The target is UPF0102 protein DEO39_01935 from a Clostridiales bacterium.

Target sequence: MTRNQDIGKHSEEYVAQYLERRGARILARNYSVHNVGEIDIICVYKEKILVIEVKSRDFRTRYGTPEESVTKSKQQKIMRTMLDYCRENDIRLECVSYYVAGVIHDEAGRILNVQFTSFI

Starting binder: DVERIIELIKFFVQEAKKDGMSKDEIRAMARMFGAQLKQRFPDDPDVFRYLKRELRALFEEALAQ

Backbone model:
């Protein structure tokens, strides 16, 4: 497993714990539908279902916003995957919100900040 | 950002055709988009109505092909 893959898994775990500390309940991690797509985190927070895509960034990277790192193709795959999840779990589509969690880390991989931005 | 959302809808319609999505799946995706538009513009019903109409037109065009 590469250092970047280790950072990504650490970032996902950090985001999950961050959400739980704020009162969210994790419903699923790495939920996938074969030949459709994958969702990093699905959770419930204040009666809303949140779909979270986790993206790690080095603190030296000066991209605009985290949603720019989630391509239109990835967004479409996330939504298709969530349609399956909603069907299987009887979740109303209007209860679902989509976010990217931008995790900023330093050279050593230490997490400095996390930022949530809607991408739809 | 209305124009960005319309461009995203157009992209999803094009990909649905390429992926061979069933008509039922395309309808479900349109409903999910409609729900997202309602969440995005809760205090602007005119913008929501406009975007929902554009969404419906784009998805019905895809279903006709």

All structures and binding outcomes here are computed predictions, and none comes from an experiment.

The first mutant is Phe11Ser, in the binder's first helix, where the phenylalanine rests against target Lys72 and Ser73. When Phe11Ser is introduced, the modelled complex is about as tight as before. Serine only grazes target Lys72 and Gln76, while binder Arg4 gains a hydrogen bond to the backbone of target Phe119, which may compensate. The starting design remains the incumbent, the best so far.

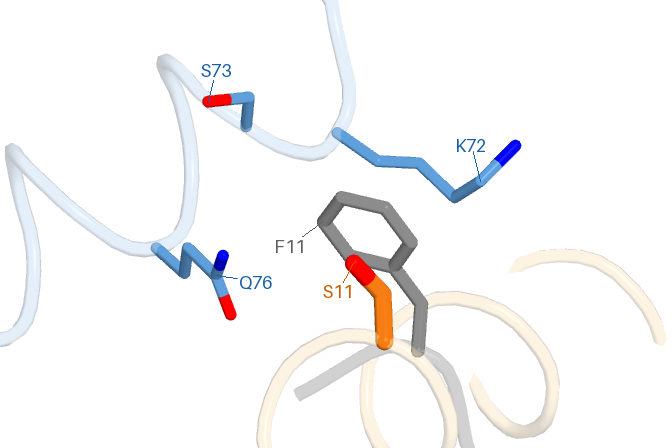
Phe11Ser near target Lys72, Ser73 and Gln76, with the old side chain gray, the new one orange and target residues blue. These views use one predicted model apiece and draw its polar contacts as dashes; the description keeps to bonds found in a majority of the models.

Phe11Gln replaces the same ring with a longer polar side chain. This variant is predicted to bind worse, and it has no reliable placement on the target. Since serine is tolerated, losing the ring cannot be the whole explanation; perhaps the flexible amide is harder to accommodate.

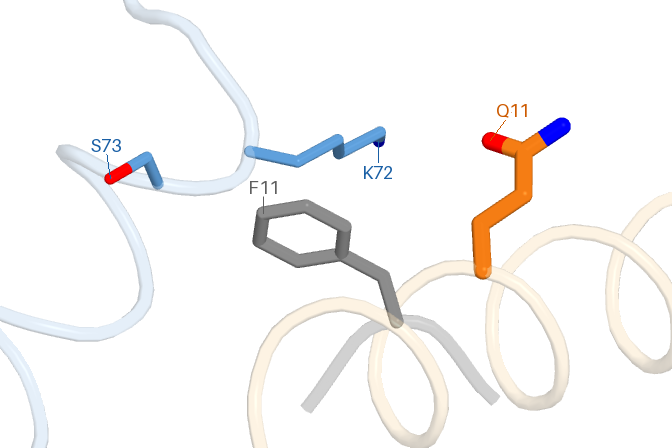
Phe11Gln beside target Lys72 and Ser73.

Next comes Glu7Leu + Arg31Lys + Met32Leu. Glu7 brushes target Lys72. In the second helix, Arg31 lies on target Leu93, and Met32 reaches among target Met79, Met82, Leu83, Leu93 and Tyr98. With these mutations, predicted affinity falls sharply, and the docking becomes uncertain. Branched leucine may fit that hydrophobic patch less well than pliable methionine, but no single mutation can be blamed.

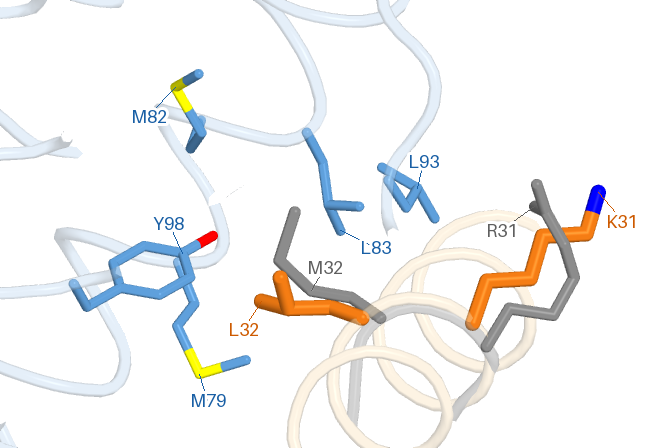
Met32Leu and Arg31Lys, overlaid on the earlier design's pose, with target Met79, Met82, Leu83, Leu93 and Tyr98.

Glu25Ala removes a second-helix carboxylate that only skims target Arg80. Per the model, it probably impairs recognition of the target severely. No dependable pose emerges. So faint a contact hardly explains the loss, though longer-range attraction to the arginine might matter.

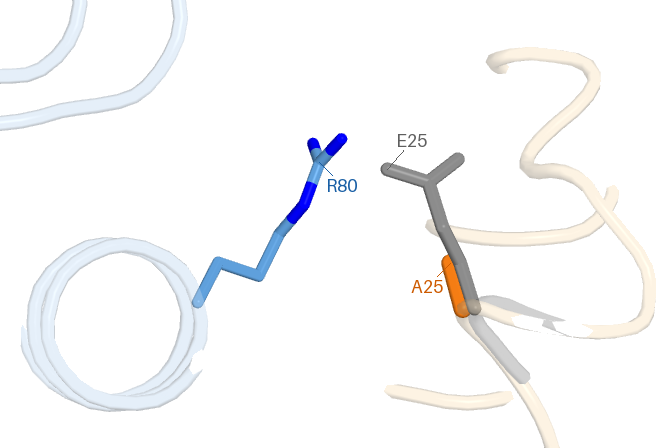
Glu25Ala, overlaid on the earlier design's pose, with target Arg80.

Arg40Trp changes a residue late in the second helix that lightly touches target Ile120. In predicted binding, it makes the binder inferior to the incumbent. The model cannot place this mutant with confidence, and one possibility is that a rigid ring fits poorly beside the end of the target chain.

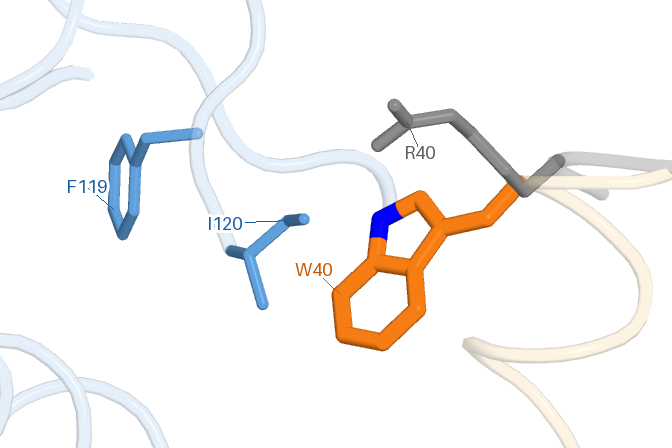
Arg40Trp near target Phe119 and Ile120.

Met21Ile + Arg40Tyr changes that arginine again, along with the loop methionine that leans on target Arg80. The computed outcome, relative to the incumbent, is a loss, again without a trustworthy pose. Both aromatic replacements of Arg40 thus appear in weaker designs, although Ile21 could be responsible here. The starting design still stands.

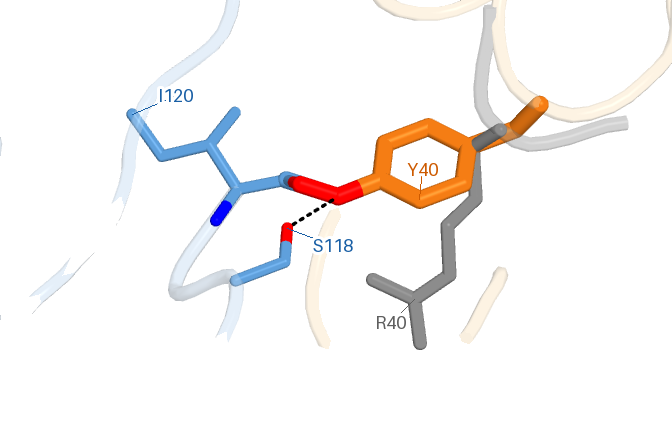
Arg40Tyr near target Ser118 and Ile120.

Ala35Ile enlarges a small second-helix residue that sits against target Glu94. When it is introduced, the predicted complex is tighter. Isoleucine keeps that contact and extends to target Leu93, plausibly burying hydrophobic surface that alanine cannot reach. Elsewhere, binder Arg4 gains a salt bridge with target Glu67. This mutant becomes the incumbent.

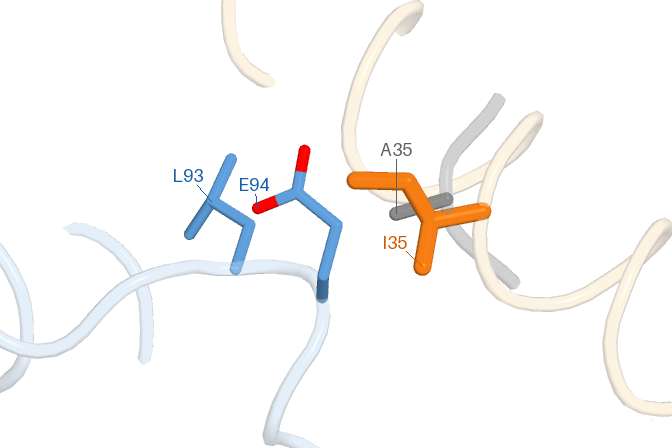
Ala35Ile with target Leu93 and Glu94.

In Gln39Lys + Phe48Tyr, the glutamine being replaced hydrogen-bonds to target Ser97 and the backbone of target Val96, while Phe48, in the third helix, has no lasting target contact. The variant is predicted to bind better. Lys39 keeps those bonds and also reaches the backbone of target Glu94, a natural role for an ammonium group facing carbonyl oxygens. Tyr48 makes no stable contact either, but an indirect contribution cannot be excluded. Both mutations are carried forward.

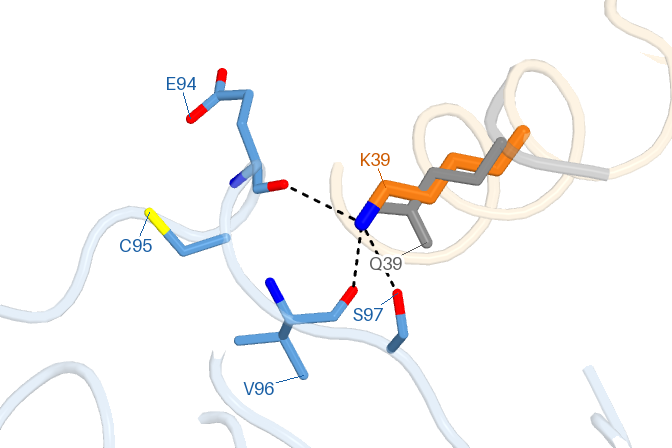
Gln39Lys with target Glu94, Cys95, Val96 and Ser97.

Lys52Leu alters another third-helix residue with no persistent hold on the target. With it introduced, the computed affinity rises. Leucine also stays off the interface, although binder Leu8 now meets target Gln75, and binder Met29 trades target Met79 and Leu83 for Gln76. The contacts offer no direct explanation; leucine may steady the binder's own fold. It joins the incumbent.

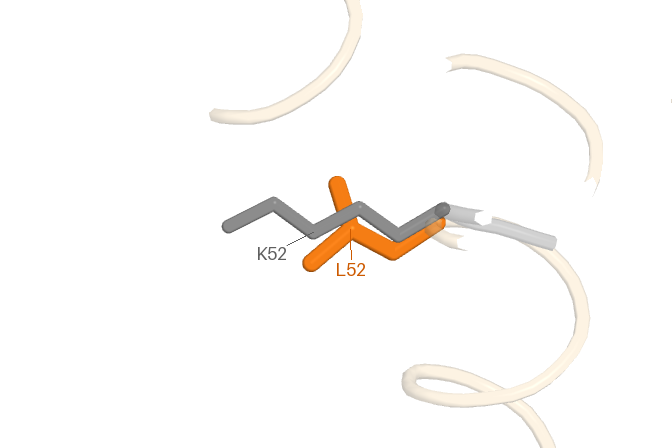
Lys52Leu, with no target residue close enough to draw.

Met21Glu puts a negative charge on the loop residue lying against target Arg80. Per the model, it probably impairs recognition a great deal. Yet the glutamate keeps that contact and adds a salt bridge to Arg80. An ion pair need not repay the cost of taking a carboxylate out of water, and methionine's nonpolar packing may be worth more here.

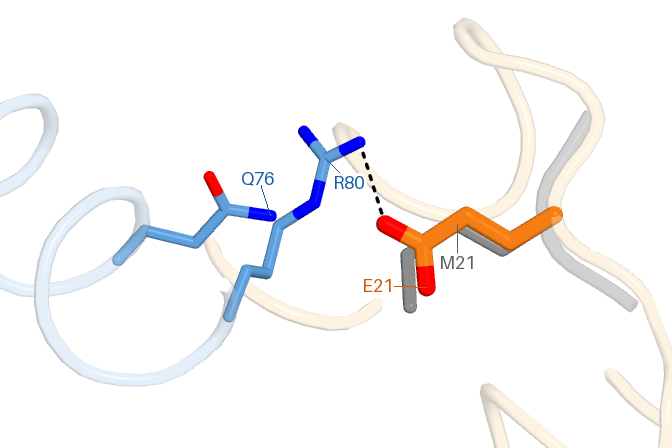
Met21Glu with target Gln76 and Arg80.

Glu7Asp + Leu8Tyr + Arg31Thr changes a glutamate at the fringe of target Lys72, a leucine against target Lys72 and Gln75, and the arginine on target Leu93. In modelled binding, this mutant is far inferior to the incumbent. Each new residue keeps its neighbours, and Tyr8 adds a hydrogen bond to Gln75, but binder Met32 loses touch with target Val96. The bulkier tyrosine or shorter threonine might disturb how the helices sit, though the cause is unresolved.

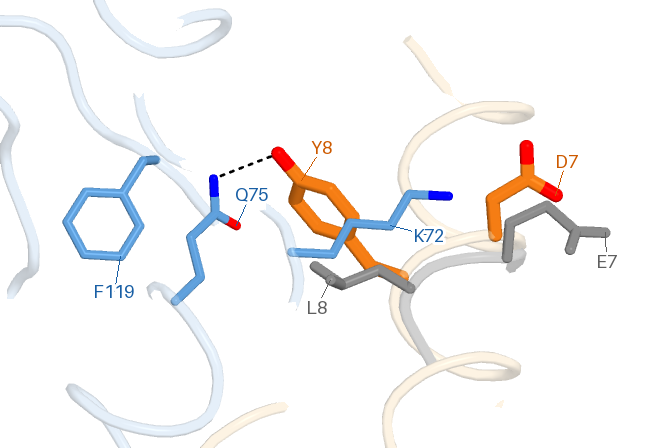
Leu8Tyr and Glu7Asp near target Lys72, Gln75 and Phe119.

Glu7Asp alone shortens the side chain that brushes target Lys72. The predicted outcome is a wash, and the incumbent stays. Aspartate makes no lasting target contact, so that light touch seems dispensable. The previous loss therefore probably comes from Leu8Tyr, Arg31Thr or both.

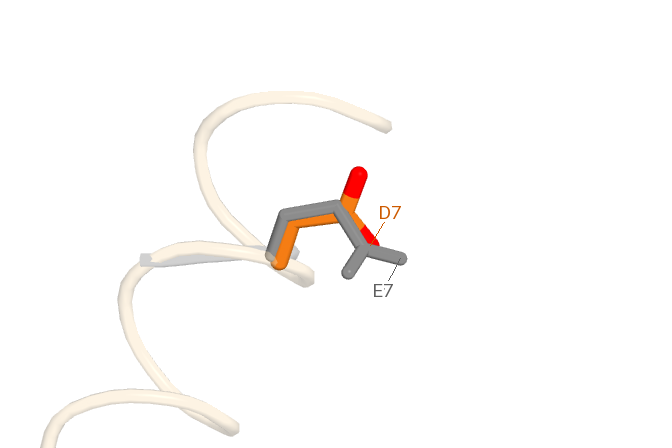
Glu7Asp, with no target residue within drawing range.

Glu15Asp makes the same shortening farther along the first helix, where glutamate lies against target Gln76. When it is introduced, the modelled complex is much weaker. Aspartate keeps the contact and even hydrogen-bonds to Gln76, but binder Met29 leaves Gln76 and binder Met32 leaves target Val96. Aspartate is a poorer helix former and holds its charge nearer the backbone, either of which might outweigh the new bond.

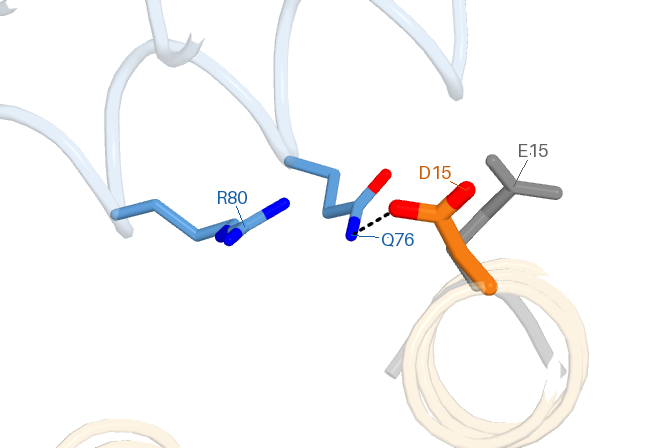
Glu15Asp with target Gln76 and Arg80.

Met32Gln changes the methionine now nestled among target Met79, Leu83, Leu93, Val96 and Tyr98. This variant is expected to bind worse. Glutamine hydrogen-bonds to Tyr98 and the Met79 backbone but loses Val96, and binder Phe12 comes away from target Gln75 and Met79. A polar amide probably suits this greasy patch poorly, even with bonding partners available.

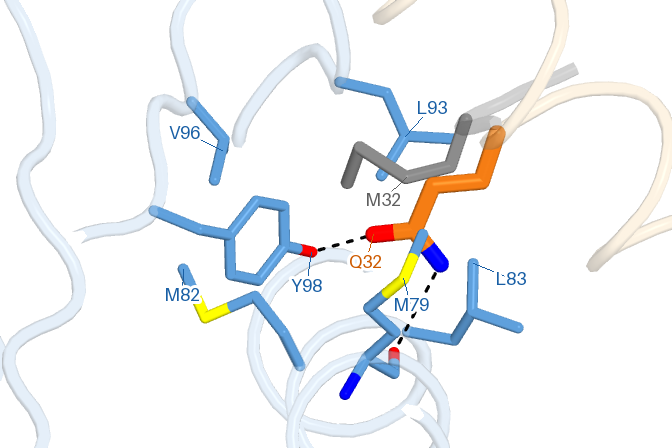
Met32Gln among target Met79, Met82, Leu83, Leu93, Val96 and Tyr98.

In Phe12Ile + Ala16Ser + Phe33Leu, the outgoing Phe12 covers target Gln75, Gln76 and Met79, Ala16 just reaches Gln76, and Phe33 rests on Met79. With these mutations, predicted affinity rises. Ile12 retains only Gln76, Leu33 stays on Met79, and both Ser16 and binder Asp19 now hydrogen-bond to Gln76. Smaller hydrophobic residues may let the first helix settle into these polar contacts, but the credit cannot be divided. All three mutations enter the incumbent.

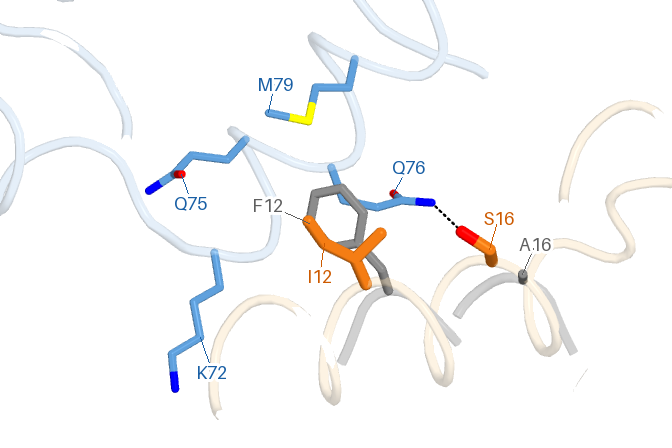
Phe12Ile and Ala16Ser near target Lys72, Gln75, Gln76 and Met79.

Glu15Asp + Arg31Met shortens the glutamate on target Gln76 and replaces an arginine that now both touches target Leu93 and forms a salt bridge with target Glu94. Per the model, the pair probably impairs recognition severely. Met31 keeps Leu93 but cannot form the salt bridge. Asp15 again bonds to Gln76, while binder Ser16 and Asp19 lose their bonds to it. Since Glu15Asp was costly alone, the effect of Arg31Met remains unclear.

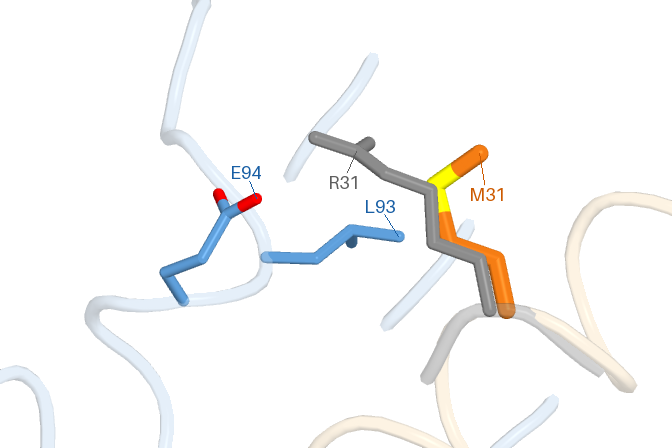
Arg31Met with target Leu93 and Glu94.

The best design overall carries Phe12Ile + Ala16Ser + Phe33Leu + Ala35Ile + Gln39Lys + Phe48Tyr + Lys52Leu. It has a confidently modelled interface and is predicted to bind far better than the starting design.

Final binder: DVERIIELIKFIVQESKKDGMSKDEIRAMARMLGIQLKKRFPDDPDVYRYLLRELRALFEEALAQ

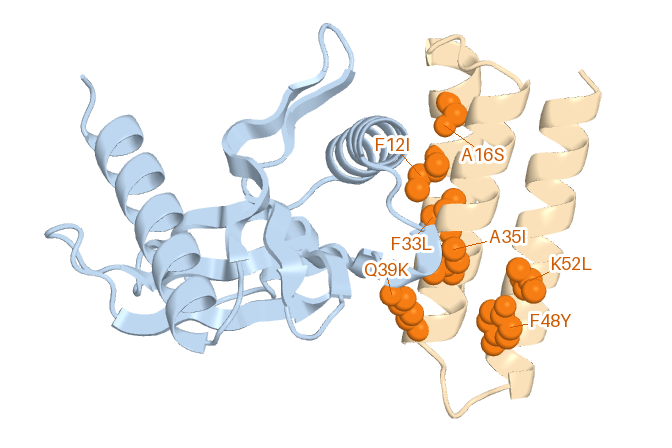
The final complex, with the target pale blue, the binder pale orange and side chains that differ from the start as orange spheres.

For this target, the predictions favor nonpolar side chains from the binder's second helix against target Met79, Leu83, Leu93 and Tyr98: methionine at 32 and isoleucine at 35, alongside Met29 and Leu33. Hydrogen-bond donors, binder Gln36 and Lys39, suit the target backbone at Glu94 and Val96, with binder Arg31 and Arg40 flanking them. Around target Gln76 and Arg80, the favored binder combines a compact Ile12, polar Glu15, Ser16 and Asp19, and nonpolar Met21, and it keeps Glu25. Away from the interface, leucine is preferred to lysine at binder position 52.

The predictions argue against glutamine at binder positions 11 and 32, aspartate at 15, glutamate at 21, alanine at 25 and tryptophan at 40. Several of these gain a hydrogen bond or salt bridge and still fare worse, so a new polar contact is best judged together with the packing it may displace.